# Fitting a helical minibinder to a four-helix bundle

A largely helical surface poses a particular chemical problem. Its backbone hydrogen bonds are mostly satisfied, so a binder must work chiefly with side chains, covering nonpolar ones without stranding the charged groups between them. The site considered here, on a four-helix bundle protein from Bacteroidota, mixes aliphatic and aromatic residues with lysines, arginines and acids.

Target sequence, possibly one domain of the protein: MLTELVVVERVFHYKFQVQGLKFRVMASIEKFEDIEAWKMVRELCINIYNNVLTKNHNNQYALLNQIDRSSGSVMDNIAEGFERDGNKEFIQYLSIAKASCGEVRSQLYRCFDRSLINEDVHNRLSNDCRAISSKIGAFINYLKKSELKGTI

Starting minibinder, 75 residues with two helices facing the target: RKEIMKELIKEIEELIKELEEAIKEVEEMKEKVKKSGGNSDVIDYILSEVLKELKRIKKIAQKILKLLKMQVSNQ

The predicted pose of the binder on its target:
Amino acid sequence: MLTELVVVERVFHYKFQVQGLKFRVMASIEKFEDIEAWKMVRELCINIYNNVLTKNHNNQYALLNQIDRSSGSVMDNIAEGFERDGNKEFIQYLSIAKASCGEVRSQLYRCFDRSLINEDVHNRLSNDCRAISSKIGAFINYLKKSELKGTI
Amino acid sequence: RKEIMKELIKEIEELIKELEEAIKEVEEMKEKVKKSGGNSDVIDYILSEVLKELKRIKKIAQKILKLLKMQVSNQ
């Protein structure tokens, strides 16, 4: 006779294993520099500086300031979210970072339309924004799974 | 560091497979209870709750797997 207690015990076993894996995953990310999305944003900021901000830009300072702020905001919000306590706050900061990443991609169109960057640079940096946004989204989805804390 | 994450990926993939097997087993148990003509509402309720929790645990494991794969991915 298979008892319902055996299957209930298996649920507790798997909950314990998943909780252990969650702790090991977070232990492997010891600092915000370990987060792949942050590394990619750092490189994006370098590329924006070299391809957009240091070029001759007469009368374009408003757009340049906007993209500098938006790209920095992606980087800084990932870092700040990591330093905060709790998954809920981290998710909030990651969501802001993801939104700022969309702003950068929109501003890259404006840079292209004003001939501040060529098509190749626009496509490359826009694809970087899409990849960064995807990795931030994966992190958000992971953090939203704290509901195991509320079950026994 | 990426080597540790790759080991975790293998462990999570194995766990997901075990969860899929456990889910299948509970689904078969529910089918047997239904076929035996027994209308034990308590047994069916327990099996339904177990199944719901196993599926929830599997979904969490899949999100952990996706995060780890995105962390080791260089694309």

All structures and binding outcomes here are computed predictions, and none has been measured. Each step makes one or two replacements in the binder and compares the result with the baseline, the best design so far.

## Step 1: L15→F + I57→M

The L15→F + I57→M variant shows sharply reduced predicted binding. In the baseline, L15 on the binder's first helix lies against target Y14 and Q17, while I57 on the second meets target Y14, K15 and V18. Both replacements stay hydrophobic, yet the variant has no reliable bound structure. Shape may matter around Y14, though either change could be responsible.

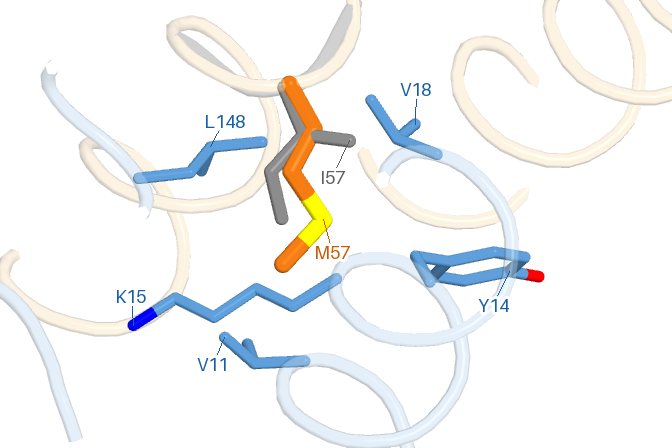
I57→M overlaid on the baseline pose near target Y14, K15 and V18, with the old side chain gray, the new one orange and target residues blue. The close-ups each come from a single predicted structure, whose polar contacts are dashed; a bond that most other predictions lack is treated as absent in the text.

## Step 2: V50→W + K63→S

Upon V50→W + K63→S, the modelled complex forms far less readily. On the second helix, V50 sits against target V7, V8 and V11, and K63 against target K145. The variant cannot be placed with confidence. A large indole could crowd the valines, but the serine's part is untested.

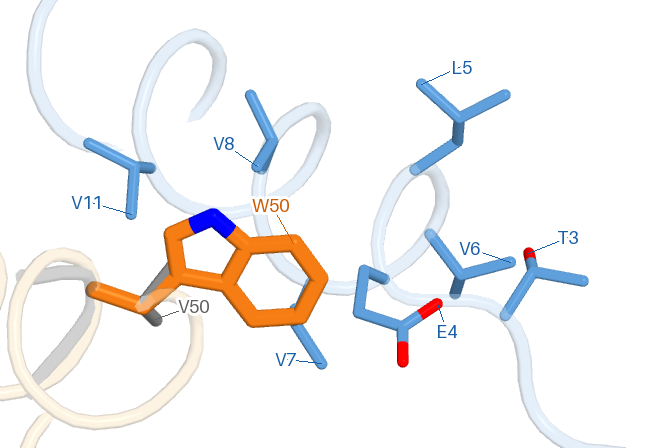
V50→W overlaid on the baseline pose near target V7, V8 and V11.

## Step 3: M5→L

In this binder, M5→L greatly reduces predicted binding. M5, early in the first helix, rests on target S28, and with leucine no dependable pose emerges. That modest contact does not explain so large a loss from a seemingly conservative replacement.

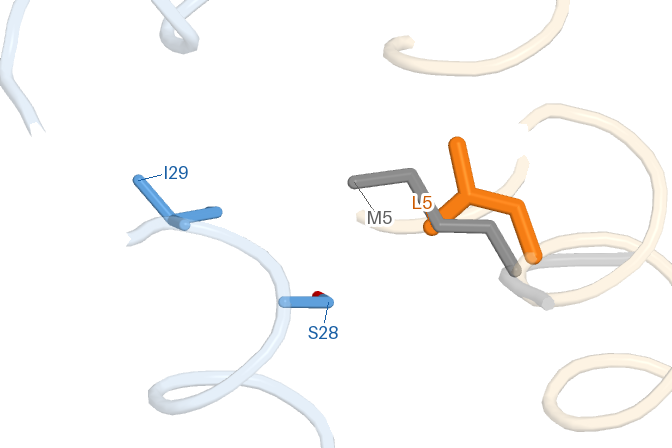
M5→L overlaid on the baseline pose beside target S28 and I29.

## Step 4: E11→D + N74→Y

E11→D + N74→Y renders the binder far less potent at binding in the model. E11 on the first helix forms a salt bridge with target R24, while N74 in the tail only grazes target E36. Aspartate keeps the charge but is one carbon shorter and less suited to a helix. With no trustworthy pose, its effect cannot be separated from the bulky tyrosine's.

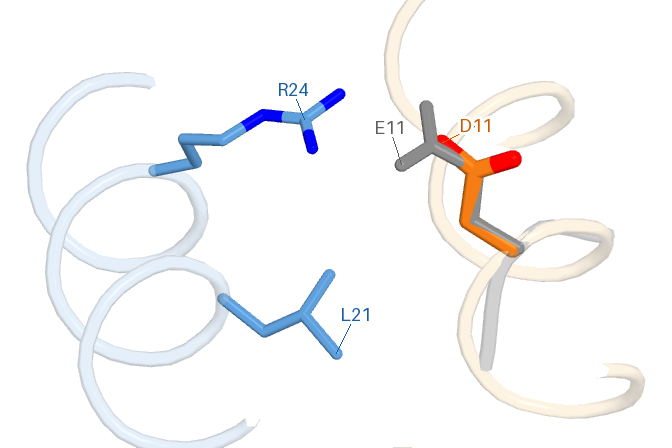
E11→D overlaid on the baseline pose near target L21 and R24.

## Step 5: L15→H + E25→Q

For L15→H + E25→Q, the model gives severely impaired binding. Histidine puts a polar ring where leucine meets target Y14 and Q17. Further along the first helix, glutamine removes the charge that pairs E25 with target R10. Either could be costly, and the variant's position is too uncertain to show which.

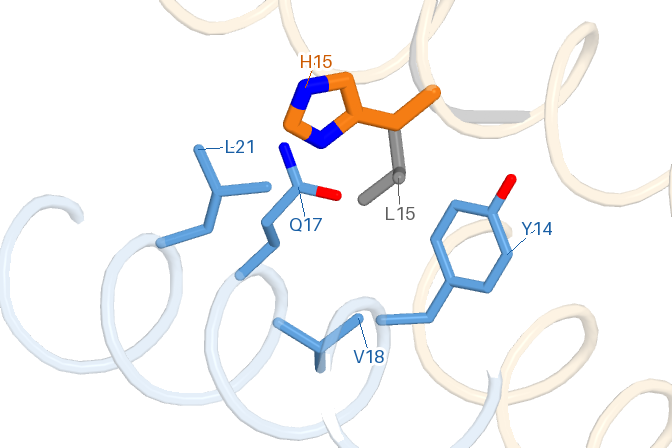
L15→H overlaid on the baseline pose among target Y14, Q17, V18 and L21.

## Step 6: E18→S + R56→E

The predicted effect of E18→S + R56→E is strongly unfavorable. E18 on the first helix lies along target Y14, and R56 on the second brushes target L148 and T151. Serine offers the ring less surface, and glutamate reverses a charge not far from target E147. Both are only possible causes, since no convincing complex results. The starting design remains the baseline.

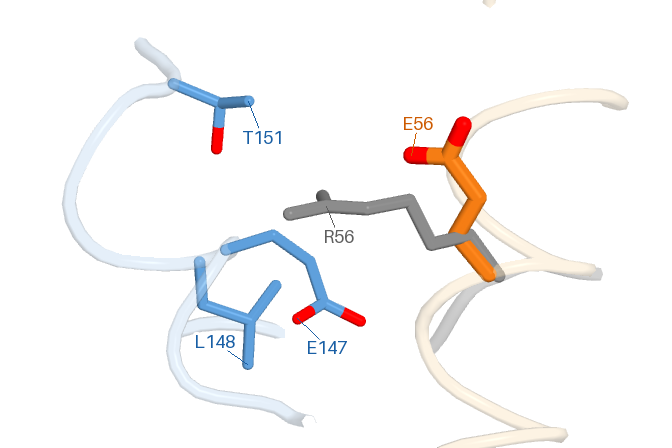
R56→E overlaid on the baseline pose near target E147, L148 and T151.

## Step 7: L67→F

The L67→F variant shows improved predicted binding. Late in the second helix, leucine contacts target F139 and Y142. Phenylalanine keeps these and extends to target V25 and I29, while binder R1 gains a salt bridge with target E30. A longer nonpolar side chain probably fills this hydrophobic patch better than leucine does. L67→F enters the baseline.

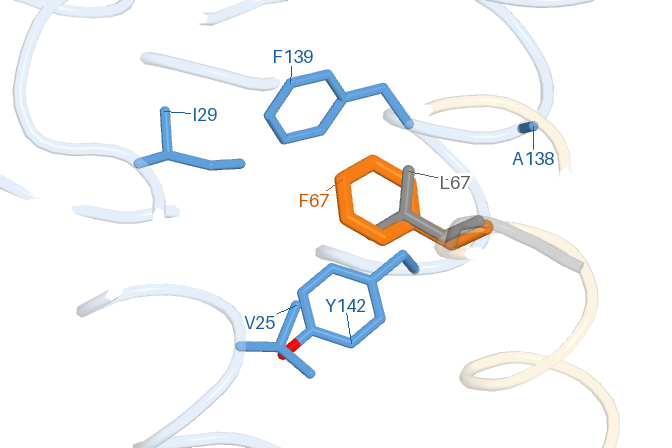
L67→F among target V25, I29, A138, F139 and Y142.

## Step 8: E18→K + I64→M

Upon E18→K + I64→M, the complex is predicted to form more readily. Lysine lies on target Y14 as glutamate did, so this contact survives a charge reversal. On the second helix, I64 meets only target Y142 in the current baseline, whereas the longer, flexible methionine also reaches target L21 and K22. That wider coverage is a plausible source of the gain, but neither replacement is tested alone. Both are carried forward.

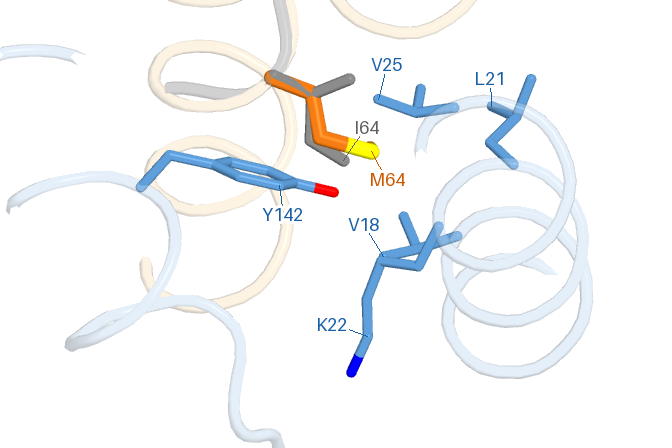
I64→M near target L21, K22 and Y142.

## Step 9: L15→A

In this binder, L15→A reduces computed binding. Leucine covers part of target Y14, whereas alanine leaves the ring and only skims target Q17 and L21. Binder A22 picks up contact with Y14, but binder E53 loses its salt bridge to target K15. Together with steps 1 and 5, this suggests that position 15 suits a medium-sized aliphatic side chain. Leucine stays.

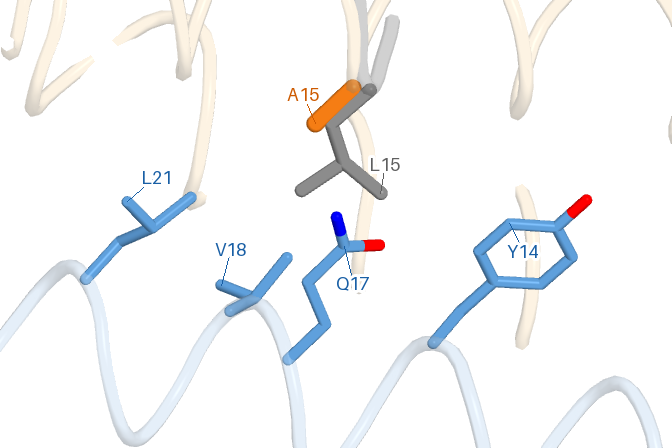
L15→A near target Y14, Q17 and L21.

## Step 10: I43→N + M70→Q

I43→N + M70→Q leaves the binder much less potent at binding, as modelled. These residues lie toward opposite ends of the second helix. I43 leans on target E4, while M70 lies across target S134, K135 and A138 and makes a backbone hydrogen bond to K135. Even charged residues have nonpolar stems, which polar amides may cover poorly. No reliable pose remains to tell the two effects apart.

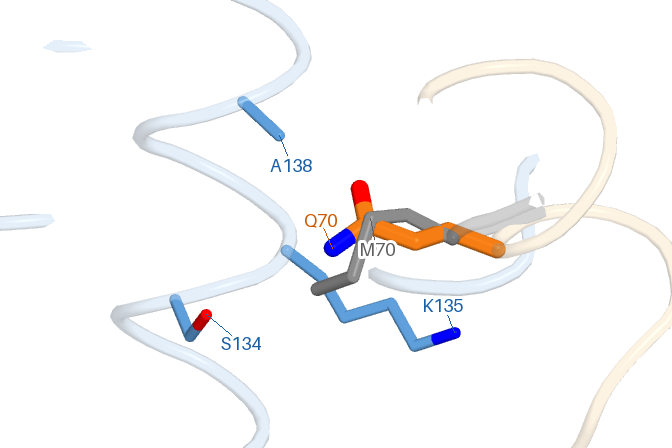
M70→Q near target S134, K135 and A138.

## Step 11: E11→Q

The model reports essentially unaltered binding for E11→Q. The salt bridge to target R24 becomes a hydrogen bond, and binder M5 adds contact with target I29. Glutamine has the length of glutamate, so reaching R24 with a polar group may matter more than charge. That would fit step 4, without proving aspartate was the cause there. The baseline keeps E11.

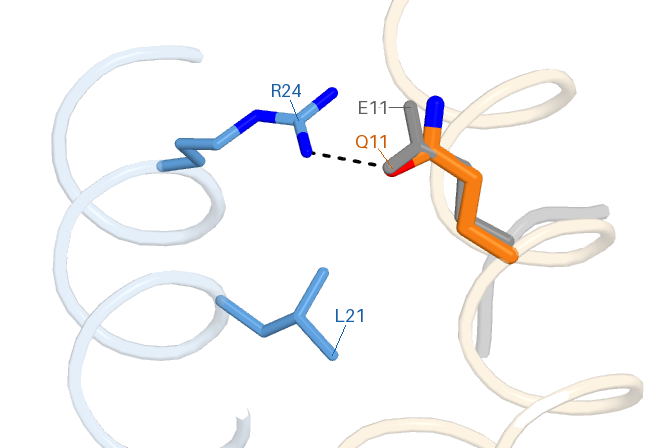
E11→Q near target L21 and R24.

## Step 12: F67→M

The predicted effect of F67→M is about neutral. Methionine holds on to target F139 and Y142 and gives up V25 and I29, gaining A138. Elsewhere, binder Q71 meets target I35, and binder R1 loses its contact and salt bridge with target D34. An aromatic ring therefore seems optional, provided the side chain is long and hydrophobic. F67 is retained.

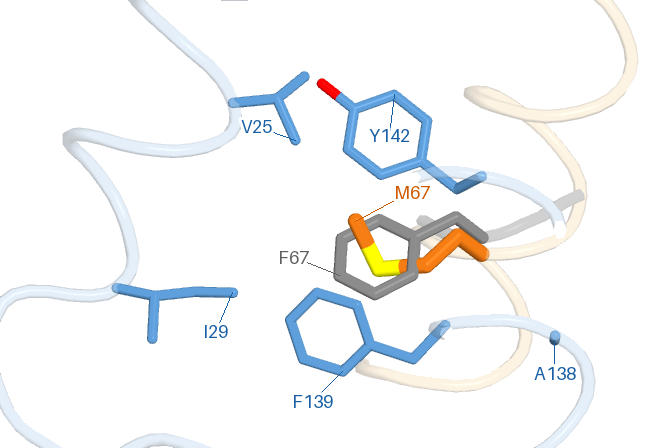
F67→M among target V25, I29, A138, F139 and Y142.

## Step 13: R1→S + V50→S

The R1→S + V50→S variant shows virtually unchanged predicted binding. At the binder's N-terminus, salt bridges to target E30 and D34 give way to a backbone hydrogen bond with target S28. S50 only lightly touches target V7, V8 and V11, where valine sat snugly. Either the lost contacts contribute little or the changes offset each other. The pair is not adopted.

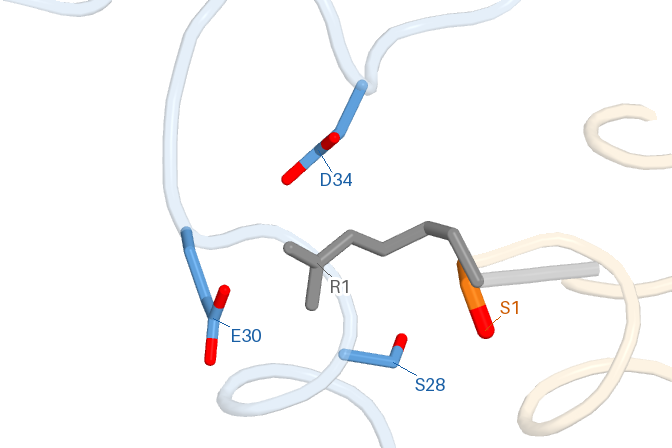
R1→S near target S28, E30 and D34.

## Step 14: V50→S + K63→A

Upon V50→S + K63→A, the modelled complex forms much more readily. S50 again makes only slight contact with the target valines. K63 hovers at the edge of target N141, Y142 and K145 in the baseline, whereas alanine settles against Y142 and K145. Nearby, binder M64 gains target V25 and binder F67 gains target A138, although binder R1 loses its salt bridge to target E30.

Removing a long, positive side chain beside K145 may ease repulsion and let the helix seat more closely. Step 13 hints that V50→S does little, but neither replacement is isolated. Serine also removed this charge in step 2, so doing so is no guarantee of a gain. Both replacements join the baseline.

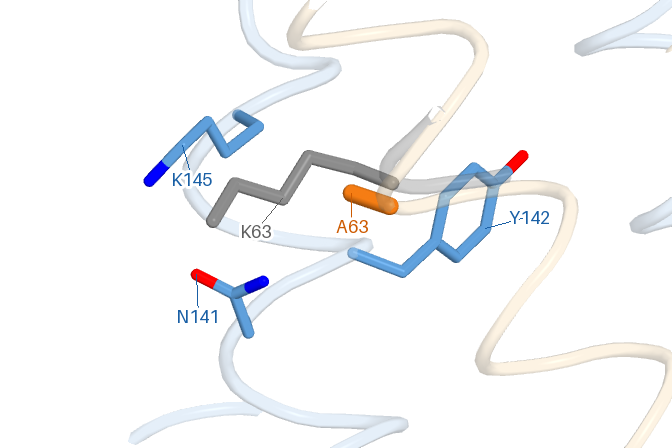
K63→A beside target N141, Y142 and K145.

## Step 15: M5→H

In this binder, M5→H does not appreciably alter predicted binding. Histidine hydrogen bonds to target S28 in place of methionine's nonpolar contact, apparently an even trade. Position 5 thus need not be hydrophobic. The loss with leucine, seen on an earlier baseline, remains unexplained. M5 stays.

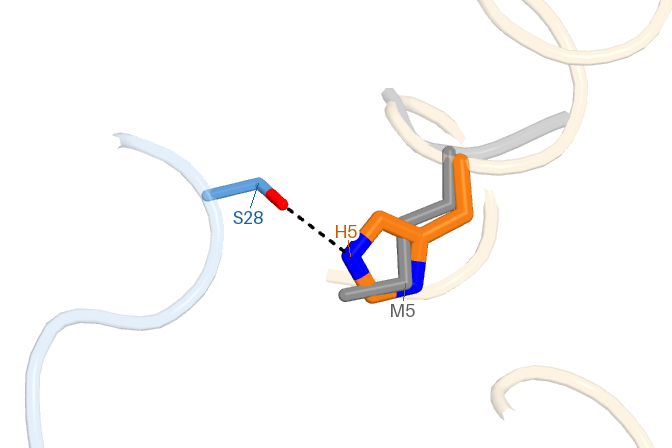
M5→H beside target S28.

## Step 16: A61→L

A61→L makes the binder neither more nor less potent at binding in the model. On the second helix, alanine has no consistent target contact, while leucine reaches target V18. Binder L15 also gains target Q17. However, binder I57 and I60 lose V18, and binder K18 loses target Y14. The added bulk seems merely to redistribute the packing, and A61 is kept.

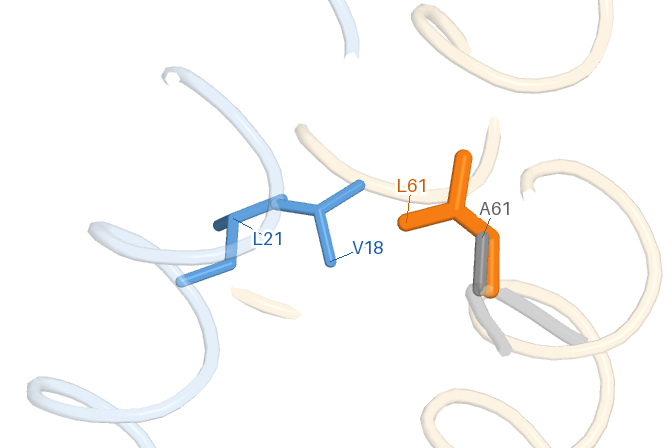
A61→L near target V18 and L21.

## Step 17: E25→A + L54→P

For E25→A + L54→P, the model gives heavily impaired binding. Alanine gives up the salt bridge to target R10. L54, midway along the second helix, contacts target V11 and Y14, but proline keeps only V11. Binder M29, I43 and I57 also lose target V7, E4 and Y14, respectively. Proline lacks the amide hydrogen a helix needs, so distortion could explain these scattered losses, though the missing salt bridge may contribute. Neither replacement is kept.

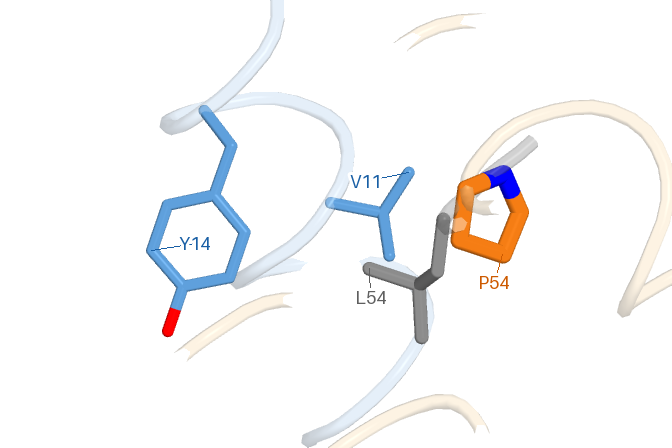
L54→P near target V11 and Y14.

## The resulting design

The best design is the one from step 14, carrying E18→K + V50→S + K63→A + I64→M + L67→F. Its predicted binding is far better than that of the starting design, and its interface is modelled with confidence.

Final sequence: RKEIMKELIKEIEELIKKLEEAIKEVEEMKEKVKKSGGNSDVIDYILSESLKELKRIKKIAQAMLKFLKMQVSNQ

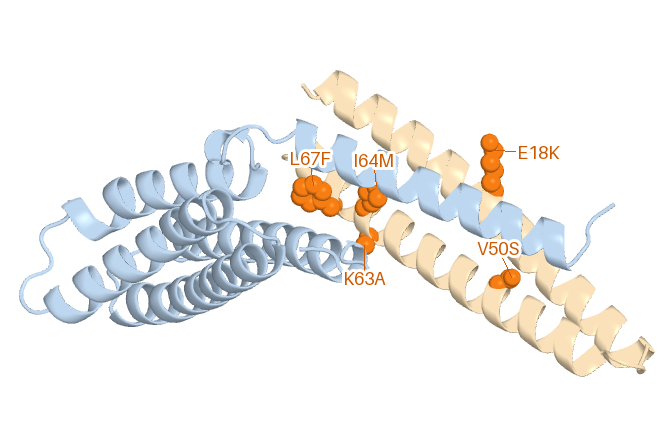
The whole final complex, with the target pale blue, the binder pale orange and side chains that differ from the start as orange spheres.

## What this target wants from a binder

The predictions favor broad nonpolar coverage of the patch formed by target L21, V25, I29, A138, F139 and Y142. Binder position 67 suits phenylalanine or methionine better than leucine. Beside it, the favored design has a flexible methionine at 64 and a small, uncharged alanine at 63, each introduced as part of a pair.

Around target Y14 and V18, the predictions favor keeping the binder's aliphatic L15, L19, L54 and I57, with the clearest evidence for L15. Binder I43 and M70 hold the ends of the second helix against the target. Among polar contacts, position 11 accepts glutamate or glutamine opposite target R24, and the best design retains salt bridges from binder E25 to target R10 and from binder E53 to target K15. Serine is tolerated at position 50, and extra bulk at 61 brings no predicted gain.

The single replacements to avoid are alanine at 15 and leucine at 5. Results from pairs also counsel against rings at 15, tryptophan at 50, aspartate at 11, amides at 43 and 70, loss of the acid at 25, and proline within the second helix.